The starting design is a 90-residue helical minibinder that lays its second helix against the target, a hemagglutinin from Comamonadaceae, with neighboring helices adding contacts.

Target: MPQSDLRQAYEAAVAALGDEVAAMLADGASEEQAARLAVARRNLLKQQWRDHTPPEVLARIEARSLAQYGHVLGPTVEQLRAAGKSWREILRSAAKPGGGPGHW

Starting binder: MPFTALLDRIAARGAEEASDEELYDAFWMIYNPSDDQEYVAYLEDAVETAEPEHAAVYRRLVEMRLRYVRESEDVREDLVRRLRALLRRV

Computed backbone of the complex, before any changes:
Amino acid sequence: MPQSDLRQAYEAAVAALGDEVAAMLADGASEEQAARLAVARRNLLKQQWRDHTPPEVLARIEARSLAQYGHVLGPTVEQLRAAGKSWREILRSAAKPGGGPGHW
Amino acid sequence: MPFTALLDRIAARGAEEASDEELYDAFWMIYNPSDDQEYVAYLEDAVETAEPEHAAVYRRLVEMRLRYVRESEDVREDLVRRLRALLRRV
């Protein structure tokens, strides 16, 4: 699969996550419920795209995450809350697009 | 493609010749918005051991991440300071 197609698929999945979060909130879900779902879904995306990350880069990222958080997928929601993040900060960060030129 | 091959390819053309979109496409799989702190730490480690011929590419990547972090709704000033310090090193 060409790299541009992989990027488009990833960004489409992140956009779909953002739409799901927005729909949950519109239906009356709490920010906590939305944040927990957003983080769980984003971790699935990380796992699904793991094999497309250059091995050297993946090794550095996973080693650092393991050392800092005790696992390779980054902080848990409990760790983010203990660090002072609001539920709103957590859900927005988890559903945030990849930060390319068209996203800022 | 190995990450060093991406660095070599962009460096051979000249880091200033690559567009932001081209750089984003080349390196997007290491970006994780929920993990900005981890990506900044990755860049700090990578710059520390970078070959001189790759420095300009890392400068572009650090500049792009700094812009993204500064333009975020919830600006992380600690990350801004780290990225600015990193720009002075490359």

The binder's W28 sits among target Q3, L6, R7, Y10 and W49, while its E21 and D25 form salt bridges with target R7. All structures and binding effects here are computed rather than measured, so they may be mistaken. Each mutant is made from the current lead, initially the starting design. Mutations are always in the binder, and the partners they contact belong to the target.

Problem: In helix 3, E38 grazes target Y69, G74 and P75, and T49 just reaches R60. What does E38N/T49S do?

Solution: It is predicted to weaken binding. The mutant cannot be placed reliably on the target, and such faint original contacts do not explain why.

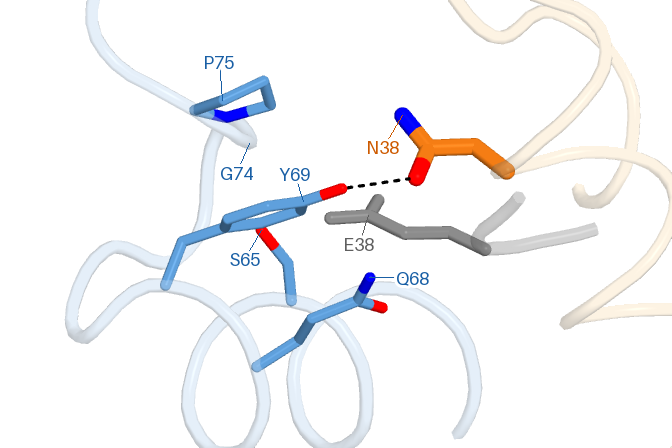
E38N near target Y69, G74 and P75, with the old side chain gray, the new one orange and target residues blue. In every panel, a dashed line is a polar contact in that particular model; the text counts only contacts that most of the models share.

Problem: W28 in helix 2 nestles against target L6, Y10 and W49, and R67 in helix 4 rests on W104. How does W28E/R67M fare?

Solution: It is expected to reduce affinity sharply, and no dependable pose emerges. Glutamate is probably a poor substitute for a large ring on this partly hydrophobic patch, though R67M may contribute.

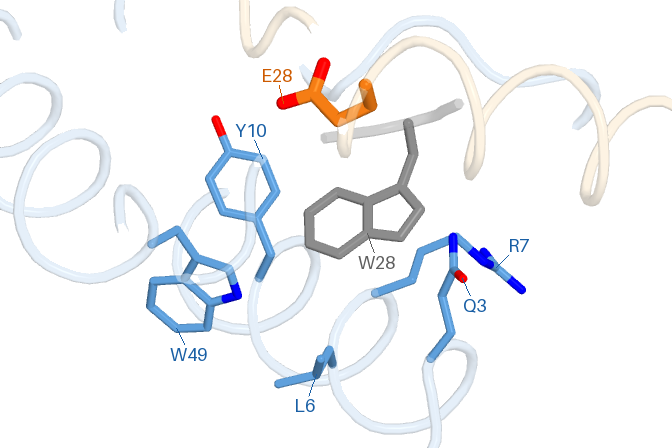
W28E laid onto the earlier pose, among target L6, Y10 and W49.

Problem: W28D/M64Y replaces the same tryptophan, along with a helix 4 methionine that brushes target W104. What happens?

Solution: The predicted effect is negative, again without a trustworthy pose. Neither acidic replacement was tested alone, but both suggest that the patch prefers a broad nonpolar surface.

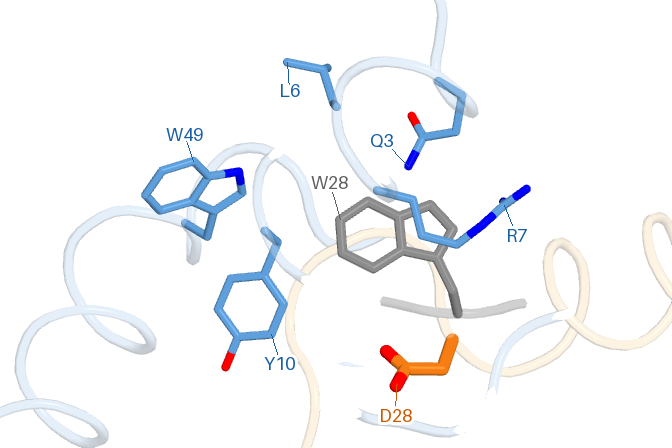
W28D among target Q3, L6, R7, Y10 and W49.

Problem: F3 in helix 1 touches target V57, M29 in helix 2 meets H52 and T53, and A41 in helix 3 meets R64. What about F3Y/M29A/A41L?

Solution: This mutant is predicted to strengthen binding and becomes the current lead. Y3 hydrogen bonds to target E56, A29 touches Q3, and L41 spans R64 and S65. The binder shifts, bringing its Y31 onto target V57 and I61 and its N32 into a hydrogen bond with T53. The smaller residue at 29 may permit this reseating, but the mutations share the credit.

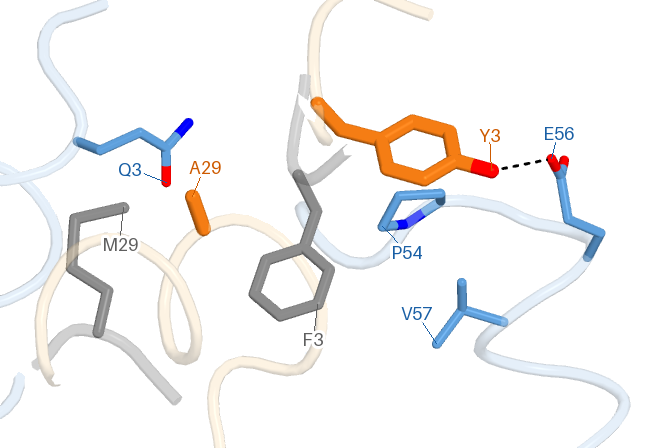
F3Y and M29A near target Q3, E56 and V57, with the old binder laid onto the new pose.

Problem: D25 pairs with target R7, and A29 lies against Q3. Does D25T/A29L matter?

Solution: Predicted affinity holds steady. T25 hydrogen bonds to R7 and L29 still touches Q3, so keeping both partners may be enough.

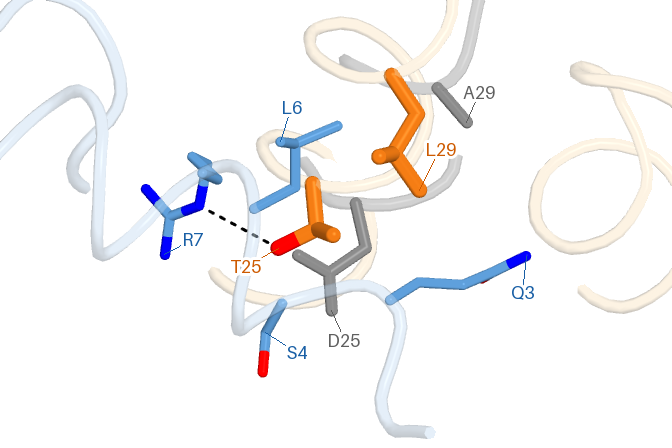
D25T and A29L beside target Q3 and R7.

Problem: A29 touches target Q3, loop residue D35 pairs with K46, and R82 in helix 5 hydrogen bonds to Q68 and Y69. What comes of A29N/D35W/R82H?

Solution: The mutant is about level by the score. N29 hydrogen bonds to Q3, while W35 and H82 contribute little contact. A shifted pose brings binder Y24, F27 and L43 onto target W104, perhaps offsetting the losses.

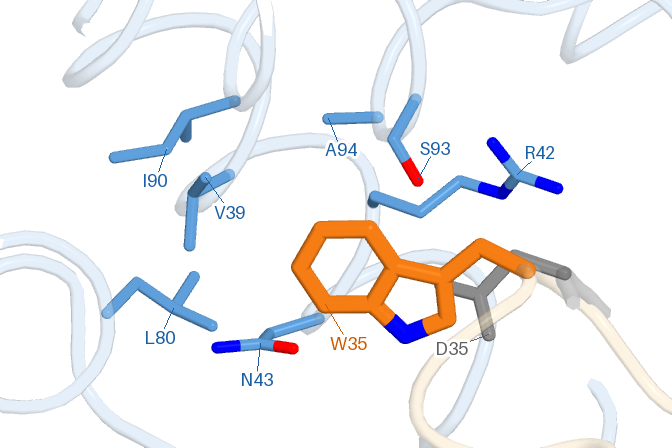
D35W near target V39, R42 and N43.

Problem: Y3 hydrogen bonds to target E56. In helix 4, Y68 covers K96, G99 and W104, and E71 skims W104. How does Y3L/Y68R/E71R compare?

Solution: Little change in affinity is expected. L3 retains only target P54, and R71 has no lasting partner. R68 keeps tyrosine's contact with W104 and its hydrogen bond to the P97 backbone, which may make it an adequate substitute.

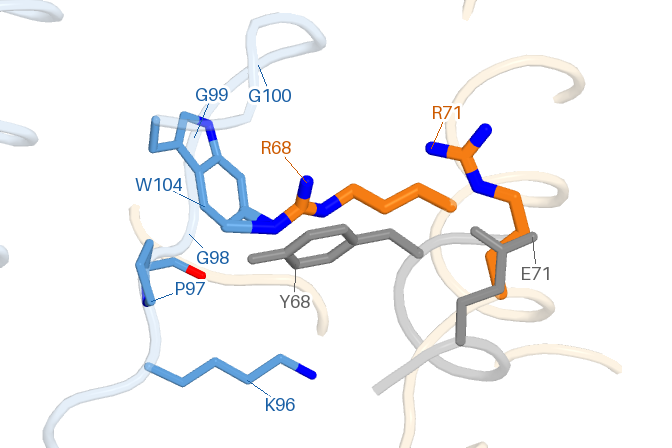
Y68R and E71R near target P97 and W104.

Problem: E38 lies against target K46 and forms a salt bridge with R50, while loop residue D74 pairs with R92. What follows from E38W/D74W?

Solution: The pair is expected to reduce affinity. Both tryptophans find packing partners, but the salt bridges vanish and binder W28 loses target L6 and W49. Extra bulk apparently cannot replace matched charges here.

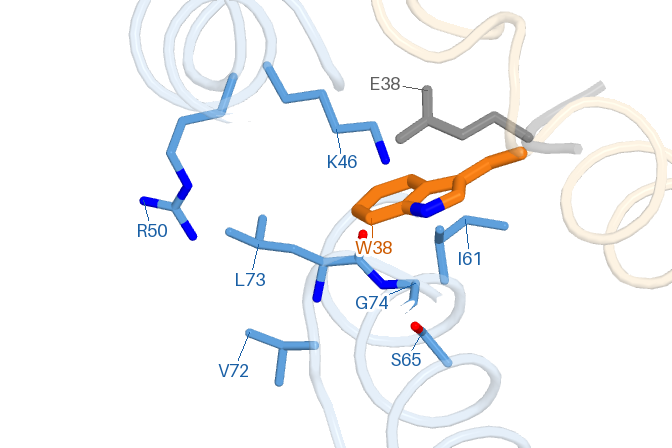
E38W among target K46, R50, I61 and L73.

Problem: I30 in helix 2 touches target V57, L41 covers R64 and S65, and E71 grazes W104. Where does I30F/L41G/E71D land?

Solution: It is far inferior by the score. F30 adds target P54, G41 offers only a backbone hydrogen bond to R64, and D71 has no stable contact. Binder N32 also loses its bond to T53. Glycine removes packing and tends to destabilize helices, making it a plausible but unproven cause.

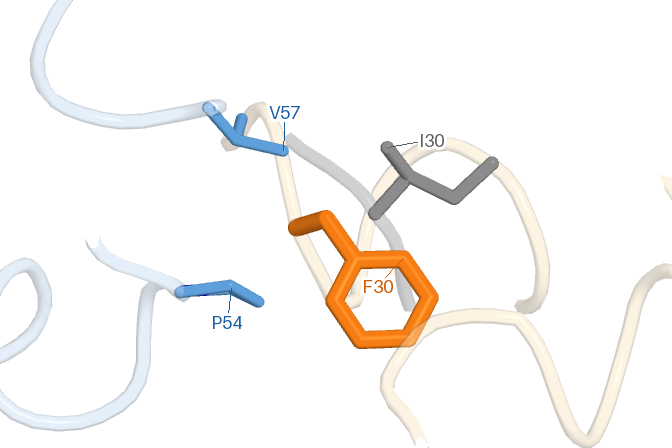
I30F beside target P54 and V57.

Problem: In helix 2, Y24 lies on target R7, G100 and P101 and hydrogen bonds to E11, while Y31 covers V57 and I61. D35 pairs with K46. What does Y24N/Y31A/D35Q do?

Solution: The predicted effect is neutral. A31 makes little contact, but N24 hydrogen bonds to the target's G99 backbone, and Q35 to K46 and the S93 backbone. These bonds may balance the lost aromatic packing.

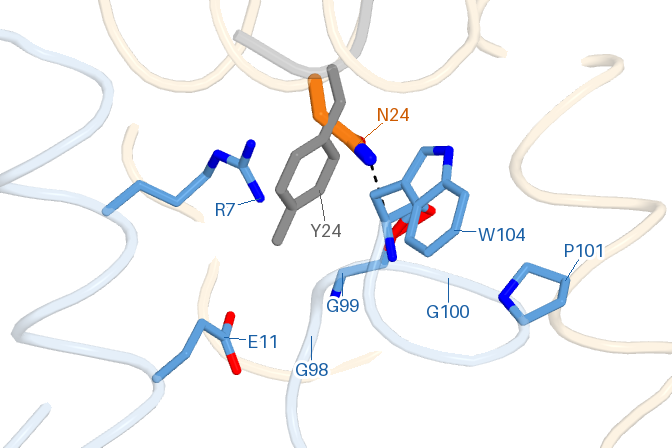
Y24N near target R7, E11 and G99.

Problem: Y3 contacts target P54, E56 and V57, loop residue S34 meets Y10, R42 and K46, and Q37 in helix 3 meets Y69 and P75. How about Y3D/S34G/Q37D?

Solution: Binding is predicted to stay much the same. D3 nearly loses touch, G34 hydrogen bonds through its backbone to Y10 and R42, and D37 keeps both partners. The ring at position 3 seems dispensable in this combination.

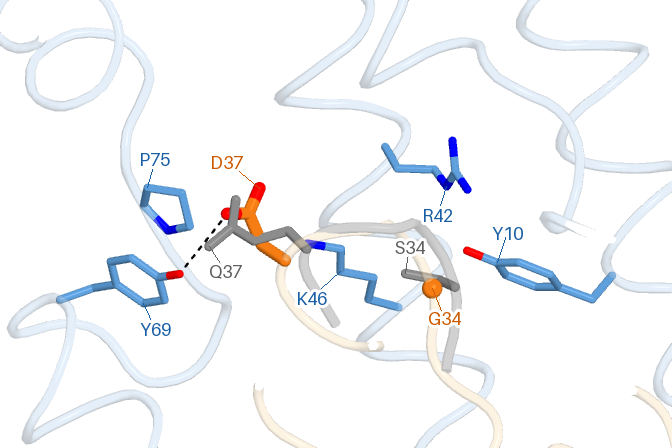
S34G and Q37D with target Y10, R42, Y69 and P75.

Problem: Y24 hydrogen bonds to target E11, D35 pairs with K46, and R65 in helix 4 brushes G98 and G99. What is the effect of Y24L/D35L/R65Y?

Solution: By the score, it is roughly a tie. The pose moves, with L24 against target R7, G99 and G100, L35 against K46, and Y65 against W104. Nonpolar contact may compensate for the missing polar bonds.

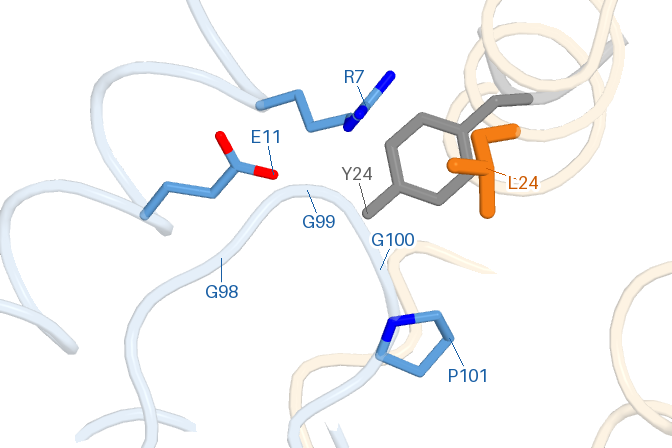
Y24L beside target R7, G99 and G100.

Problem: E21 and D25 both pair with target R7, and D45 in helix 3 pairs with R60. How does E21F/D25F/D45W turn out?

Solution: It is predicted to weaken binding greatly, leaving no reliable pose. These arginines probably need acidic or polar partners, which would also fit the earlier tolerance of threonine at 25.

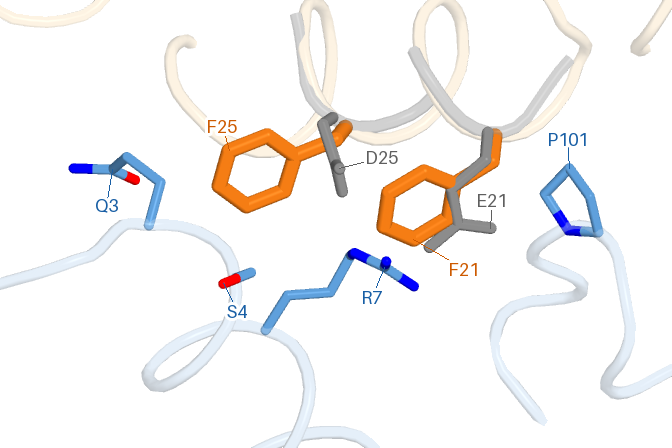
E21F and D25F laid onto the earlier pose, near target R7 and P101.

Problem: E21 forms a salt bridge with target R7, and T49 rests on R60. Does E21D/T49Q make a difference?

Solution: Expected affinity is essentially unchanged. Both interactions survive, suggesting that charge matters more than side-chain length at 21.

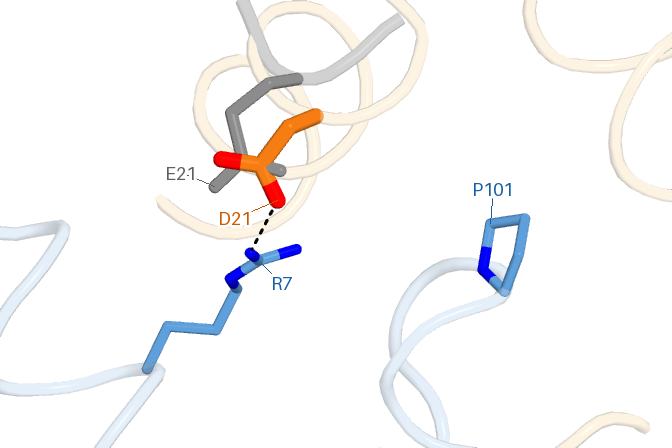
E21D beside target R7 and P101.

Problem: L41 lies across target R64 and S65, while its neighbor Y42 touches I61 and hydrogen bonds to R50. What happens with L41R/Y42E?

Solution: This mutant is inferior by the score. R41 hydrogen bonds to target Q68 and E42 pairs with R64, but the old contacts go, and binder Y3 loses P54 and E56. The new polar pairings may draw the binder away from a better fit.

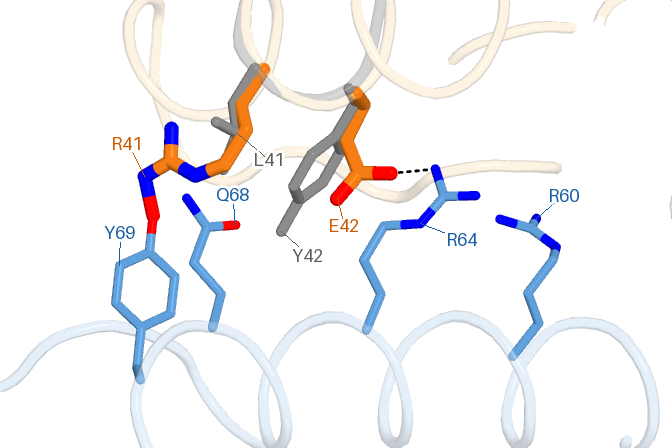
L41R and Y42E near target R64 and Q68, with the old binder laid onto the new pose.

Problem: Y68 contacts target K96, P97, G99 and W104, and D74 pairs with R92. What does Y68H/D74A bring?

Solution: It is expected to enhance affinity, and the mutant becomes the current lead. H68 keeps only W104, A74 grazes A83, and binder Y24 gains a hydrogen bond to the target's G99 backbone. The contacts are mostly losses and do not readily explain the gain.

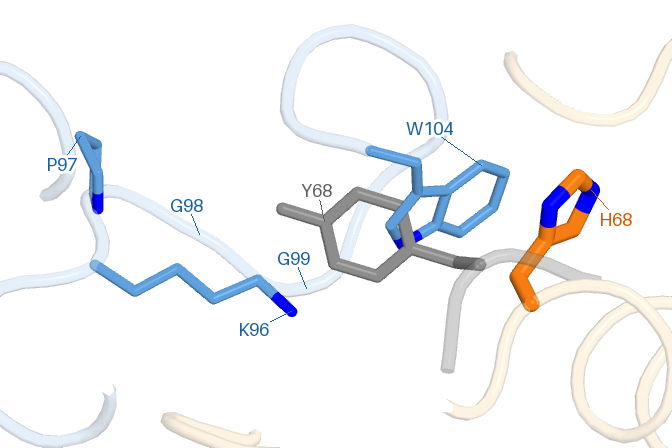
Y68H near target K96, G99 and W104.

Problem: In the binder's loops, S34 meets target R42 and K46, A74 hardly reaches A83, and R76 has no regular partner. How does S34G/A74D/R76D perform?

Solution: The predicted effect is positive, making this the current lead. G34 adds a backbone hydrogen bond to target Y10, D74 restores the R92 salt bridge, and D76 pairs with K85. Since R76 sat near that like-charged lysine in the starting design, charge reversal is an appealing explanation, though no mutant isolates it.

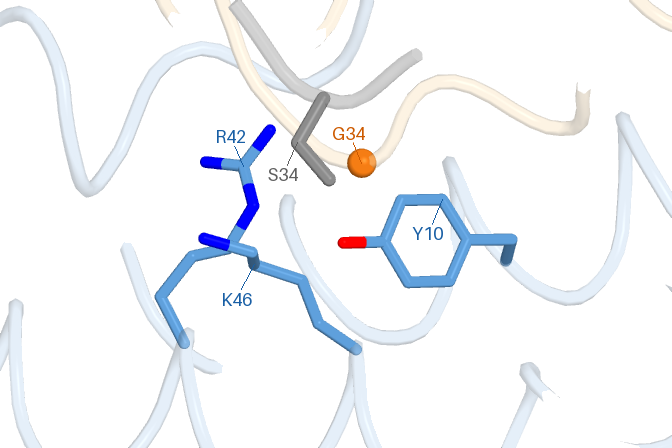
S34G with target Y10, R42 and K46.

Problem: Loop residue N32 hydrogen bonds to target T53, E38 pairs with K46 and R50, and R82 hydrogen bonds to Y69. What results from N32D/E38P/R82K?

Solution: A large drop in affinity is predicted. D32 moves to target H52, P38 loses both salt bridges, and K82 has no steady partner. Aspartate lacks asparagine's side-chain hydrogen bond donor, and proline removes a charge and may distort helix 3, so several causes are possible.

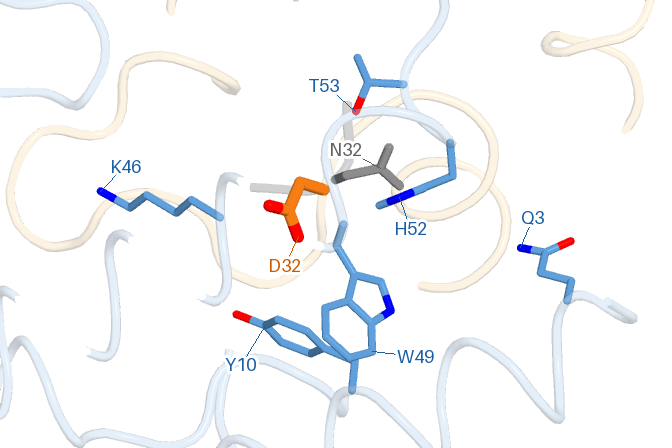
N32D near target W49, H52 and T53.

Problem: D35 pairs with target K46, Y42 hydrogen bonds to R50, and E48 in helix 3 pairs with R64. What about D35Q/Y42I/E48N?

Solution: The predicted effect is strongly negative. I42 still touches target I61, but all those polar links disappear, as do binder N32's bonds to T53. D35Q was tolerated in another combination, so suspicion falls more on positions 42 and 48.

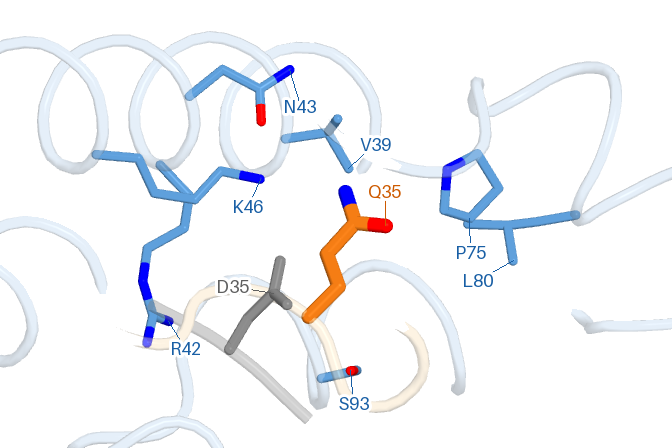
D35Q near target N43, K46 and S93.

The best design overall carries F3Y/M29A/S34G/A41L/Y68H/R76D, with position 74 back at its original aspartate. It is far superior to the start by the score, and its interface is modelled with confidence.

Final binder: MPYTALLDRIAARGAEEASDEELYDAFWAIYNPGDDQEYVLYLEDAVETAEPEHAAVYRRLVEMRLRHVRESEDVDEDLVRRLRALLRRV

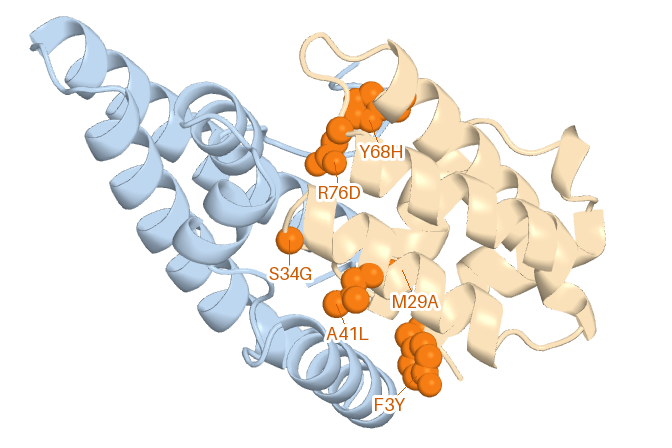
The final complex, with the target pale blue, the binder pale orange and side chains that differ from the start as orange spheres.

The predictions favor a binder that combines an aromatic anchor with acids facing the target's many basic residues. The anchor is W28, set against target L6, R7 and Y10. Among the acids, E21 and D25 meet target R7, E38 meets K46 and R50, D45 and E48 meet R60 and R64, and D74 and D76 meet R92 and K85. The favored fit also has leucine packing at 41, tyrosine at 42 bonding to target R50, and asparagine at 32 bonding to target T53.

Binder positions 3, 24, 29, 35 and 68 accept varied side chains. Because the mutations came in groups, the cautions are inferences: avoid acids at 28, aromatic replacements for the acids facing target R7, R50 and R60, glycine or proline at the contact positions of helix 3, and stripping the polar links from 42 and 48 together.